# Minibinder variants against 1,4-dihydroxy-2-naphthoyl-CoA hydrolase

The target was 1,4-dihydroxy-2-naphthoyl-CoA hydrolase from Acaryochloridaceae.

Target sequence: MYTRTVRLQDTDAAGVVYFTSALDICHEAFEDSLMGAGIDIRTFFSNPDTATPIIHADIDFLKPSFCGDQLTLQLSTHQLAEDEFEVRYNITAVNKGERLIAKATIRHVCINPINRQRQPLPKELVTWIQRWSLAMS

Starting binder: SPFRVRPEDAERARAAIDELFAQLGYRGDFTLDLERRGDEWFLVFRDRNRDGNRVLKVPPGYLVRQ

Backbone model:
Amino acid sequence: MYTRTVRLQDTDAAGVVYFTSALDICHEAFEDSLMGAGIDIRTFFSNPDTATPIIHADIDFLKPSFCGDQLTLQLSTHQLAEDEFEVRYNITAVNKGERLIAKATIRHVCINPINRQRQPLPKELVTWIQRWSLAMS
Amino acid sequence: SPFRVRPEDAERARAAIDELFAQLGYRGDFTLDLERRGDEWFLVFRDRNRDGNRVLKVPPGYLVRQ
Repeated sequence: MYTRTVRLQDTDAAGVVYFTSALDICHEAFEDSLMGAGIDIRTFFSNPDTATPIIHADIDFLKPSFCGDQLTLQLSTHQLAEDEFEVRYNITAVNKGERLIAKATIRHVCINPINRQRQPLPKELVTWIQRWSLAMS
Repeated sequence: SPFRVRPEDAERARAAIDELFAQLGYRGDFTLDLERRGDEWFLVFRDRNRDGNRVLKVPPGYLVRQ
């Protein structure tokens, strides 16, 4: 479970969390979960042979969130194919009782960044997927 | 299209998606379209290679009528 306070820079002119900032916040939780699985994120994200770019991102806001709100993100992983997975996020504000603020789904594919061809997920990532697959059931 | 996304919002979306990877950057020549799929709208960043499309759902509050 990843916890993060909404910063002023995360909000739009109306003072509400911006939908692309919510993507960044989800990615923070994704990185935190990789570290929780023992993956060295410096090495993982600089690997010249393996990349997992996003091909789809979907964020449904259920309630507005404002600067100073304390967010807790719970995520679950789902392998979709040999070379494809998605991560689903529940974003909950906890500073005024628990309120579900948003749900997100971010889908990734695995490629070799040199030749840009699809390739199977690396074993360490499959292990991580298995560990987080039950987090939100 | 009856809607558009402001250029600054589209650029933030592209930056957020690109920023999520510390890989040797694929900096393809992306074209940007706003596409309706059912009742929802999506920013679609199309790579000239056809294998690198990226899709981001746009919440209704970020759609600007034109």

All structures and binding outcomes here were computed, and none was measured.

## 1. R54T

Binder R54, in strand 3, hydrogen-bonded to the backbone of target I54. Threonine was predicted to strengthen binding greatly, and R54T entered the working design. T54 kept that bond and also packed against target I54 and I55. A short, β-branched side chain probably suited both the strand and these aliphatic neighbours.

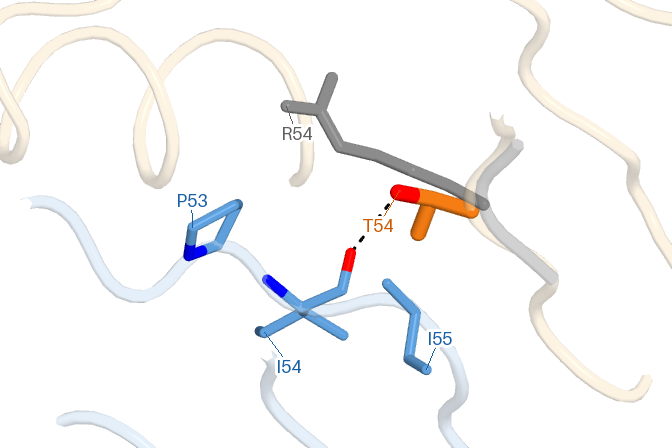
R54T beside target P53, I54 and I55, with the old side chain gray, the new one orange and target residues blue. In every panel, a dashed line is a polar contact in that particular model; a bond that most other predictions lack is treated as absent in the text.

## 2. I17F, L24P, R50E

In helix 1, I17 grazed target L23 and L24 lay against target F45 and P53; loop residue R50 sat beside the like-charged target R116. The combination was predicted to be deleterious. F17 packed against target L23, P24 met target S46, and E50 formed a salt bridge with target R116. A helix-disrupting proline may have outweighed those gains.

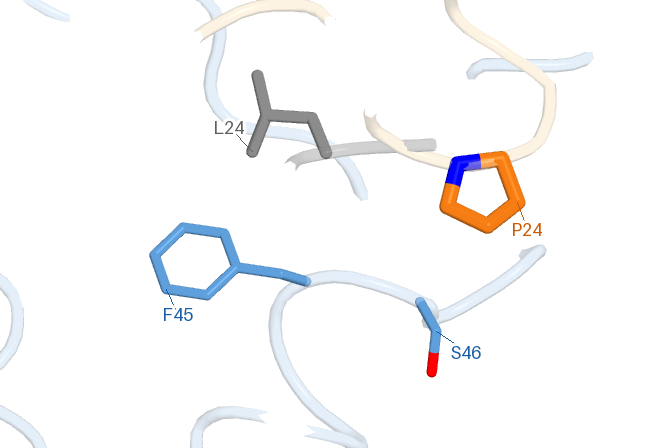
L24P near target F45 and S46, with the old binder overlaid on the new pose.

## 3. N53V

N53, in strand 3, made only glancing contact with target I55. The substitution was predicted to be neutral and was not kept. Valine touched the same residue just as lightly, suggesting a peripheral position.

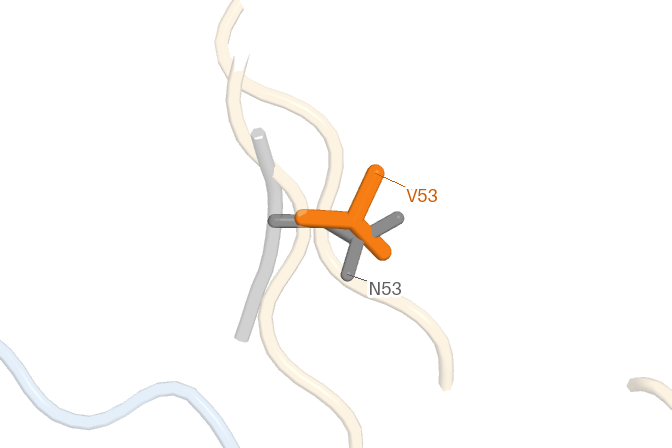
N53V, with no target residue near enough to draw.

## 4. F21M, L24M, P59I

Helix residues F21 and L24 both rested on target P53, with L24 also reaching target F45, while loop residue P59 contacted target F19. Together the substitutions were predicted to destabilize the complex severely. The variant could not be placed reliably, so no contacts explained the loss.

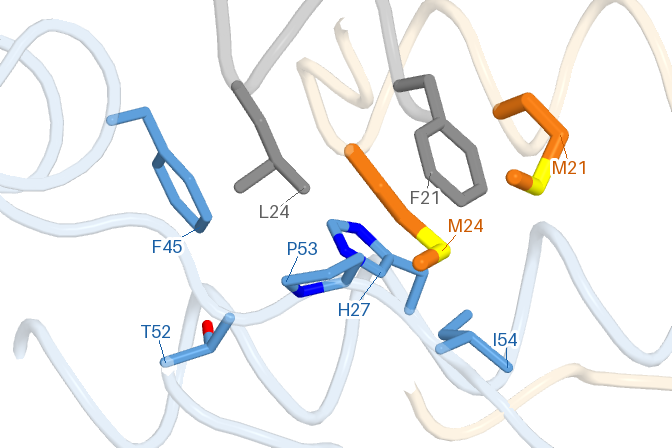
L24M and F21M overlaid on the earlier pose, near target H27, F45, P53 and I54.

## 5. V55M

V55, in strand 3, paired through its backbone with target I55 and A57 and leaned on target H56. Methionine was predicted to leave binding about the same, and valine stayed. M55 lost the H56 contact but preserved the strand pairing, which probably mattered more.

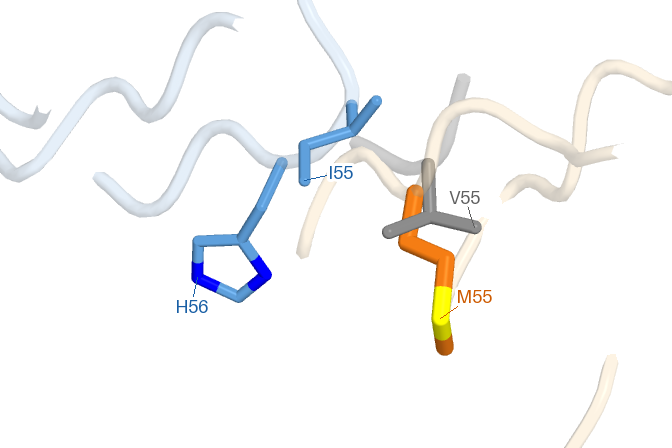
V55M beside target I55 and H56.

## 6. F21N

The ring of F21, in helix 1, lay against target P53. Asparagine was predicted to be highly beneficial and joined the working design. N21 still touched P53 and added a hydrogen bond to the backbone of target I54, while binder L24 gained packing with target F30 and T52 and a backbone bond to the latter. The smaller polar residue probably satisfied an exposed backbone group and let the helix settle closer.

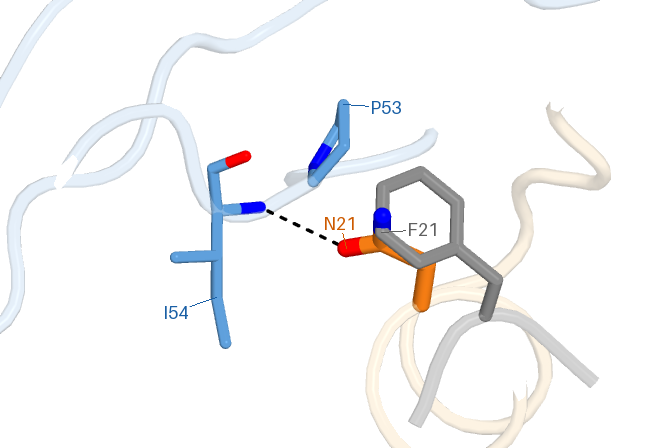
F21N beside target P53 and I54.

## 7. D9I

D9, in helix 1, touched and hydrogen-bonded to target Y18. Isoleucine was predicted to weaken binding. It packed against target Y18 and F19 without the hydrogen bond, and binder Y62 lost contact with Y18. The added nonpolar contact apparently did not repay these losses.

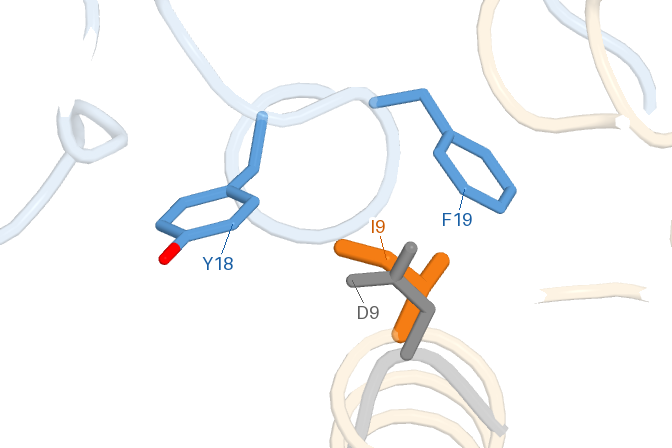
D9I beside target Y18 and F19.

## 8. Y26V, V55M, Y62F

Loop residue Y26 contacted target P53 and I111, and V55 paired with the target strand. Y62, in another loop, lay against target Y18 and F19 and hydrogen-bonded to target D12 and the F19 backbone. The set was predicted to destabilize the complex. V26 kept its packing partners and M55 its pairing, but F62 lost both hydrogen bonds. The missing hydroxyl was a plausible cause, though it was not tested alone.

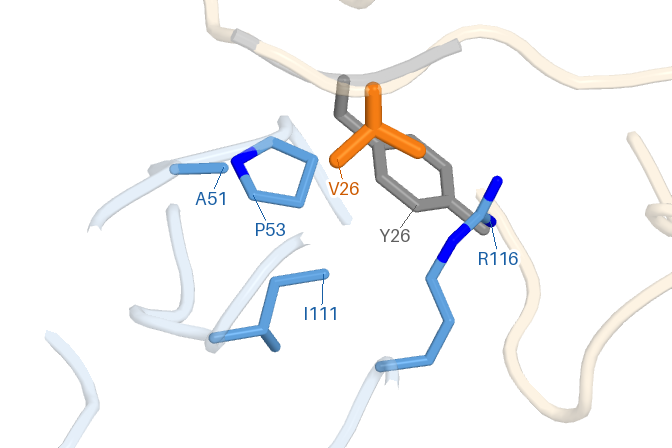
Y26V among target A51, P53, I111 and R116.

## 9. I17V, N21M, V55N

In the helix, I17 brushed target L23 and N21 bonded to the backbone of target I54; strand residue V55 rested on target H56. These substitutions were predicted to be deleterious. V17 had no stable contact, M21 traded the hydrogen bond for packing, and N55 left H56 but added a bond to the backbone of target I55. Losing the N21 amide may have contributed.

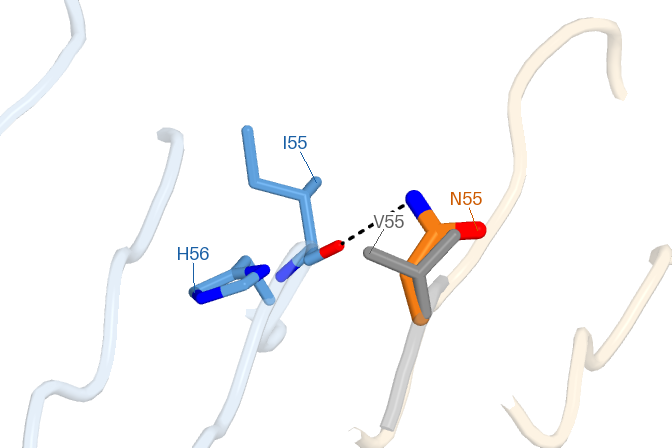
V55N beside target I55 and H56.

## 10. A16I

A16, in helix 1, sat against target T20. Isoleucine was predicted to be neutral and was not adopted. It also reached target D24, but binder D9 lost its hydrogen bond to target Y18, so the effects may have cancelled.

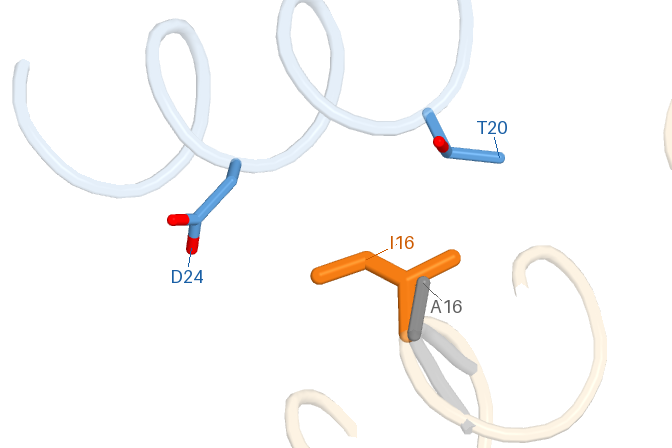
A16I beside target T20 and D24.

## 11. Y62K

Loop residue Y62 hydrogen-bonded to target D12 and lay against target Y18 and F19. With lysine, the complex was predicted to be about as stable, and tyrosine stayed. K62 formed a salt bridge with D12 and still contacted both aromatic residues. Its long chain and charged tip apparently covered tyrosine's two roles.

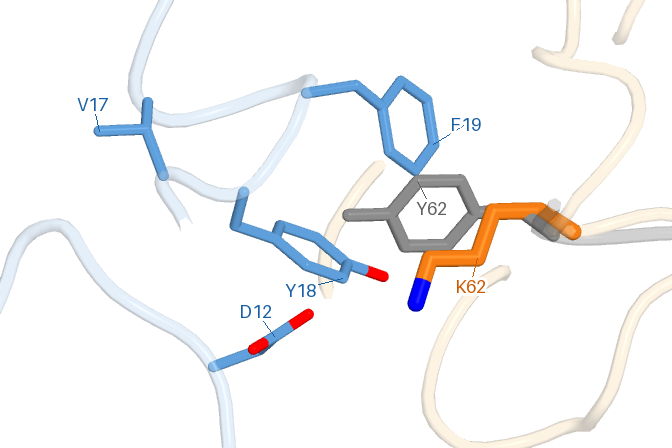
Y62K among target D12, V17, Y18 and F19.

## 12. I17L, Y26V, R50E

Helix residue I17 skimmed target L23. In the loops, Y26 touched target P53 and I111, and R50 touched target I111 and R116 near target R118. The trio was predicted to weaken binding sharply. L17 packed against L23, V26 added target A51, and E50 formed a salt bridge with R118. These contacts did not explain the result, though the helix's lost interactions with target T20, H27 and F30 might have.

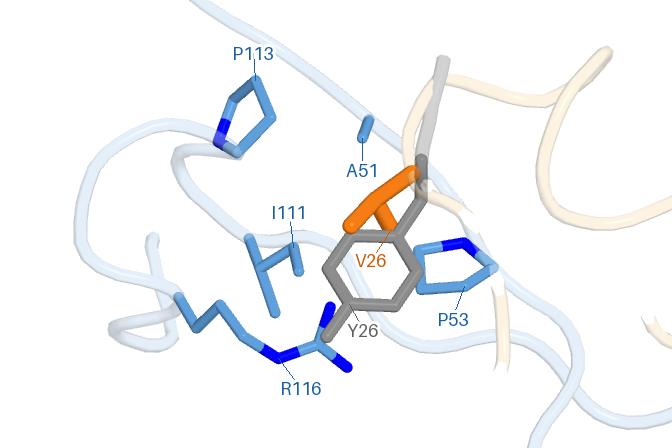
Y26V among target A51, P53, I111, P113 and R116.

## 13. L24P

L24, in helix 1, now nestled among target H27, F30, T52, P53, I54 and H108, with a backbone hydrogen bond to T52. Proline was predicted to be deleterious. It gave up that site and touched target S46 instead. Proline lacks both leucine's reach and a backbone NH, which probably cost the packing and the bond.

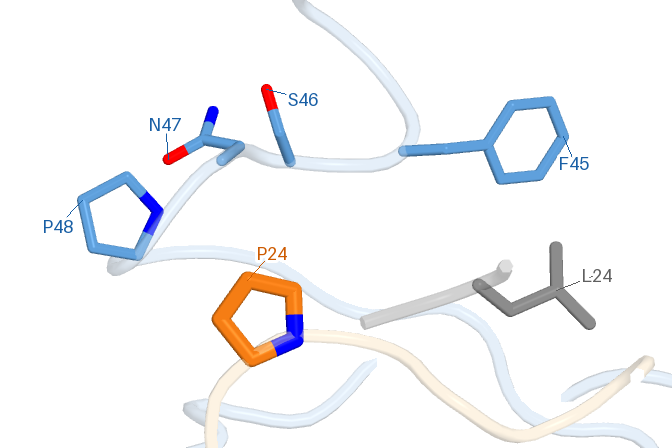
L24P near target F45, S46, N47 and P48, with the old binder overlaid on the new pose.

## 14. Y62D

From its loop, Y62 linked target D12 with the aromatic patch at target Y18 and F19. Aspartate was predicted to destabilize the complex greatly. D62 lost these contacts and merely grazed target F61. Unlike tyrosine or lysine, it was probably too short to cover the rings and was likely repelled by D12.

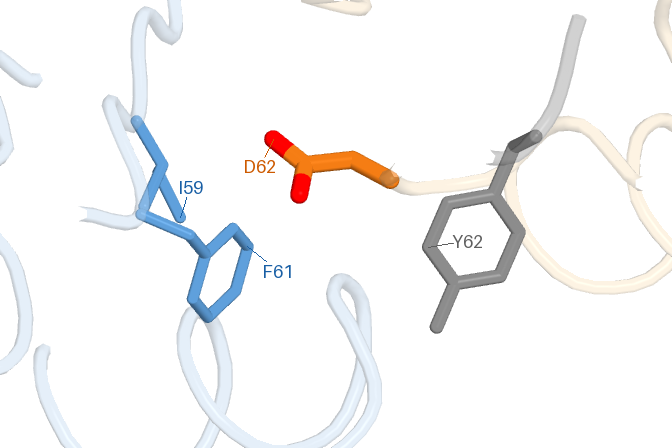
Y62D near target I59 and F61, with the old binder overlaid on the new pose.

## 15. E19R, R50S, N53V

Helix residue E19 had no consistent target contact, loop residue R50 lay by target R116 and R118, and strand residue N53 brushed target I55. The combination was predicted to be beneficial, and all three entered the working design. R19 formed a salt bridge with target D24, while S50 and V53 touched the target only lightly. Binder Y26 also gained a hydrogen bond to R116. Since N53V alone had been neutral, better charge matching at binder positions 19 and 50 was the likelier cause, but neither was isolated.

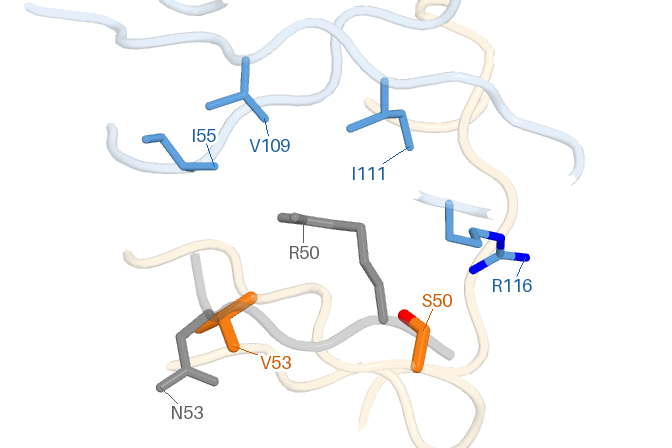
R50S and N53V near target I55, V109, I111 and R116.

## 16. K57I

K57, in strand 3, paired with the backbone of target A57, lay along target D58 and formed a salt bridge with target D60. Isoleucine was predicted to be strongly deleterious. It packed against target F19 and A57, losing both the salt bridge and the backbone bond. This acidic stretch probably needed a long, positive partner.

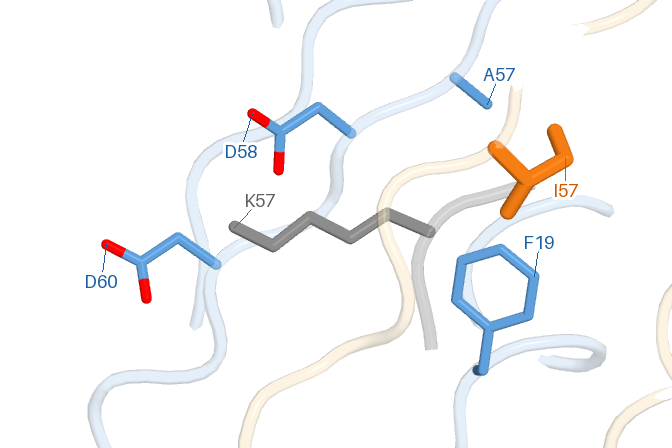
K57I among target F19, A57, D58 and D60.

## 17. Q23R

Q23, in helix 1, lightly touched target H27 and F45. Arginine was predicted to be neutral and was not carried forward. It formed a salt bridge with target E31, perhaps too exposed to water to add much.

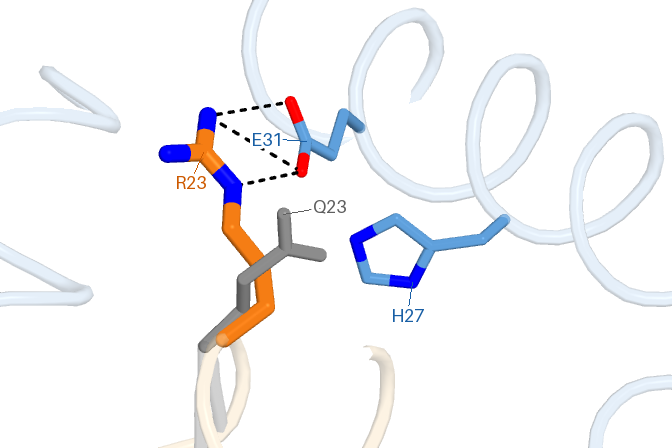
Q23R beside target H27 and E31.

## 18. D9F, Q23I, L56P

In the helix, D9 bonded to target Y18 and Q23 skimmed target H27 and F45; L56, in strand 3, packed among target F19, L23 and A57. The set was predicted to weaken binding drastically. No dependable binding geometry emerged. Proline may have broken the pairing strand, but its effect could not be separated from the others.

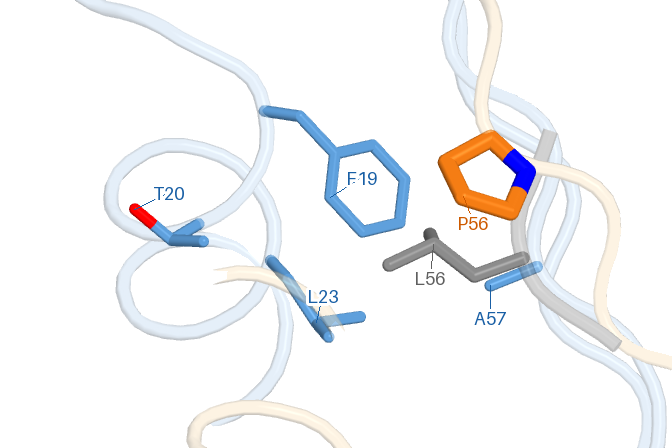
L56P near target F19, T20, L23 and A57.

## 19. L24R, Y26F, V55K

Helix residue L24 filled the site around target H27, I54 and H108, loop residue Y26 hydrogen-bonded to target R116, and strand residue V55 touched target H56. The substitutions were predicted to destabilize the complex. R24 lay against target P48 and P113 instead, F26 lost the hydrogen bond, and K55 kept only the backbone pairing. A poor fit of arginine in the leucine site was one possible cause.

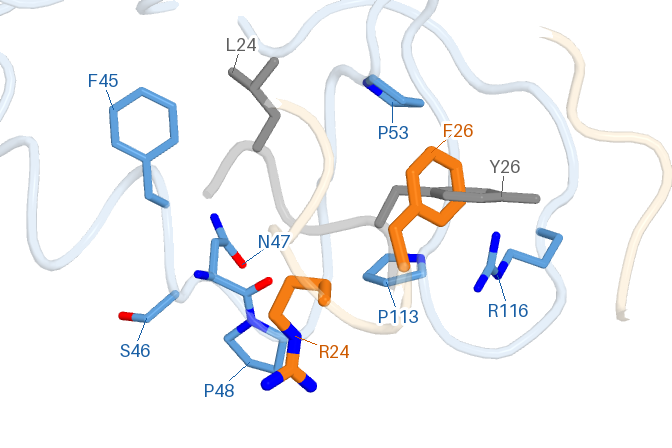
L24R and Y26F near target P48, P53, P113 and R116, with the old binder overlaid on the new pose.

## Final design and target preferences

The best design came from trial 15 and carried E19R, F21N, R50S, N53V and R54T. It was predicted to bind far more strongly than the start, with a confidently modelled interface.

Final binder: SPFRVRPEDAERARAAIDRLNAQLGYRGDFTLDLERRGDEWFLVFRDRNSDGVTVLKVPPGYLVRQ

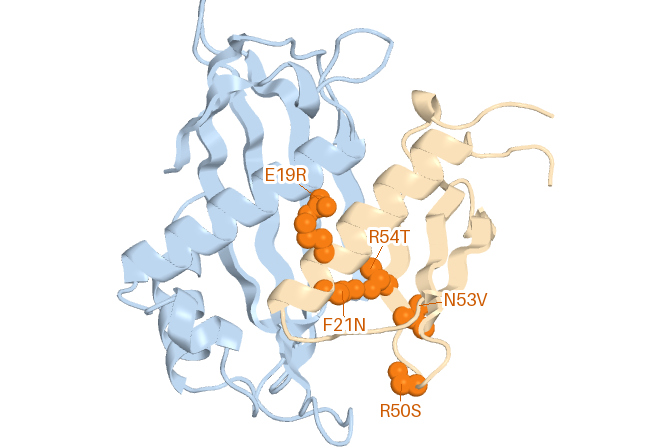
The final complex, with the target pale blue, the binder pale orange and side chains differing from the start as orange spheres.

The predictions favored a binder strand paired with target I55 and A57, carrying threonine at 54, leucine at 56 against target F19 and L23, and lysine at 57 facing target D60. On the binder helix, they favored a small amide at 21 for the backbone of target I54, leucine at 24, and a hydrogen-bonding residue at 9 for target Y18. Binder position 62 did best with a long side chain able to cover target Y18 and F19 and bond to target D12.

More tentatively, the predictions favored a positive charge near target D24 and a small neutral residue at binder position 50. They disfavored proline at binder position 24, aspartate at 62, and isoleucine in place of the polar contacts at 9 and 57.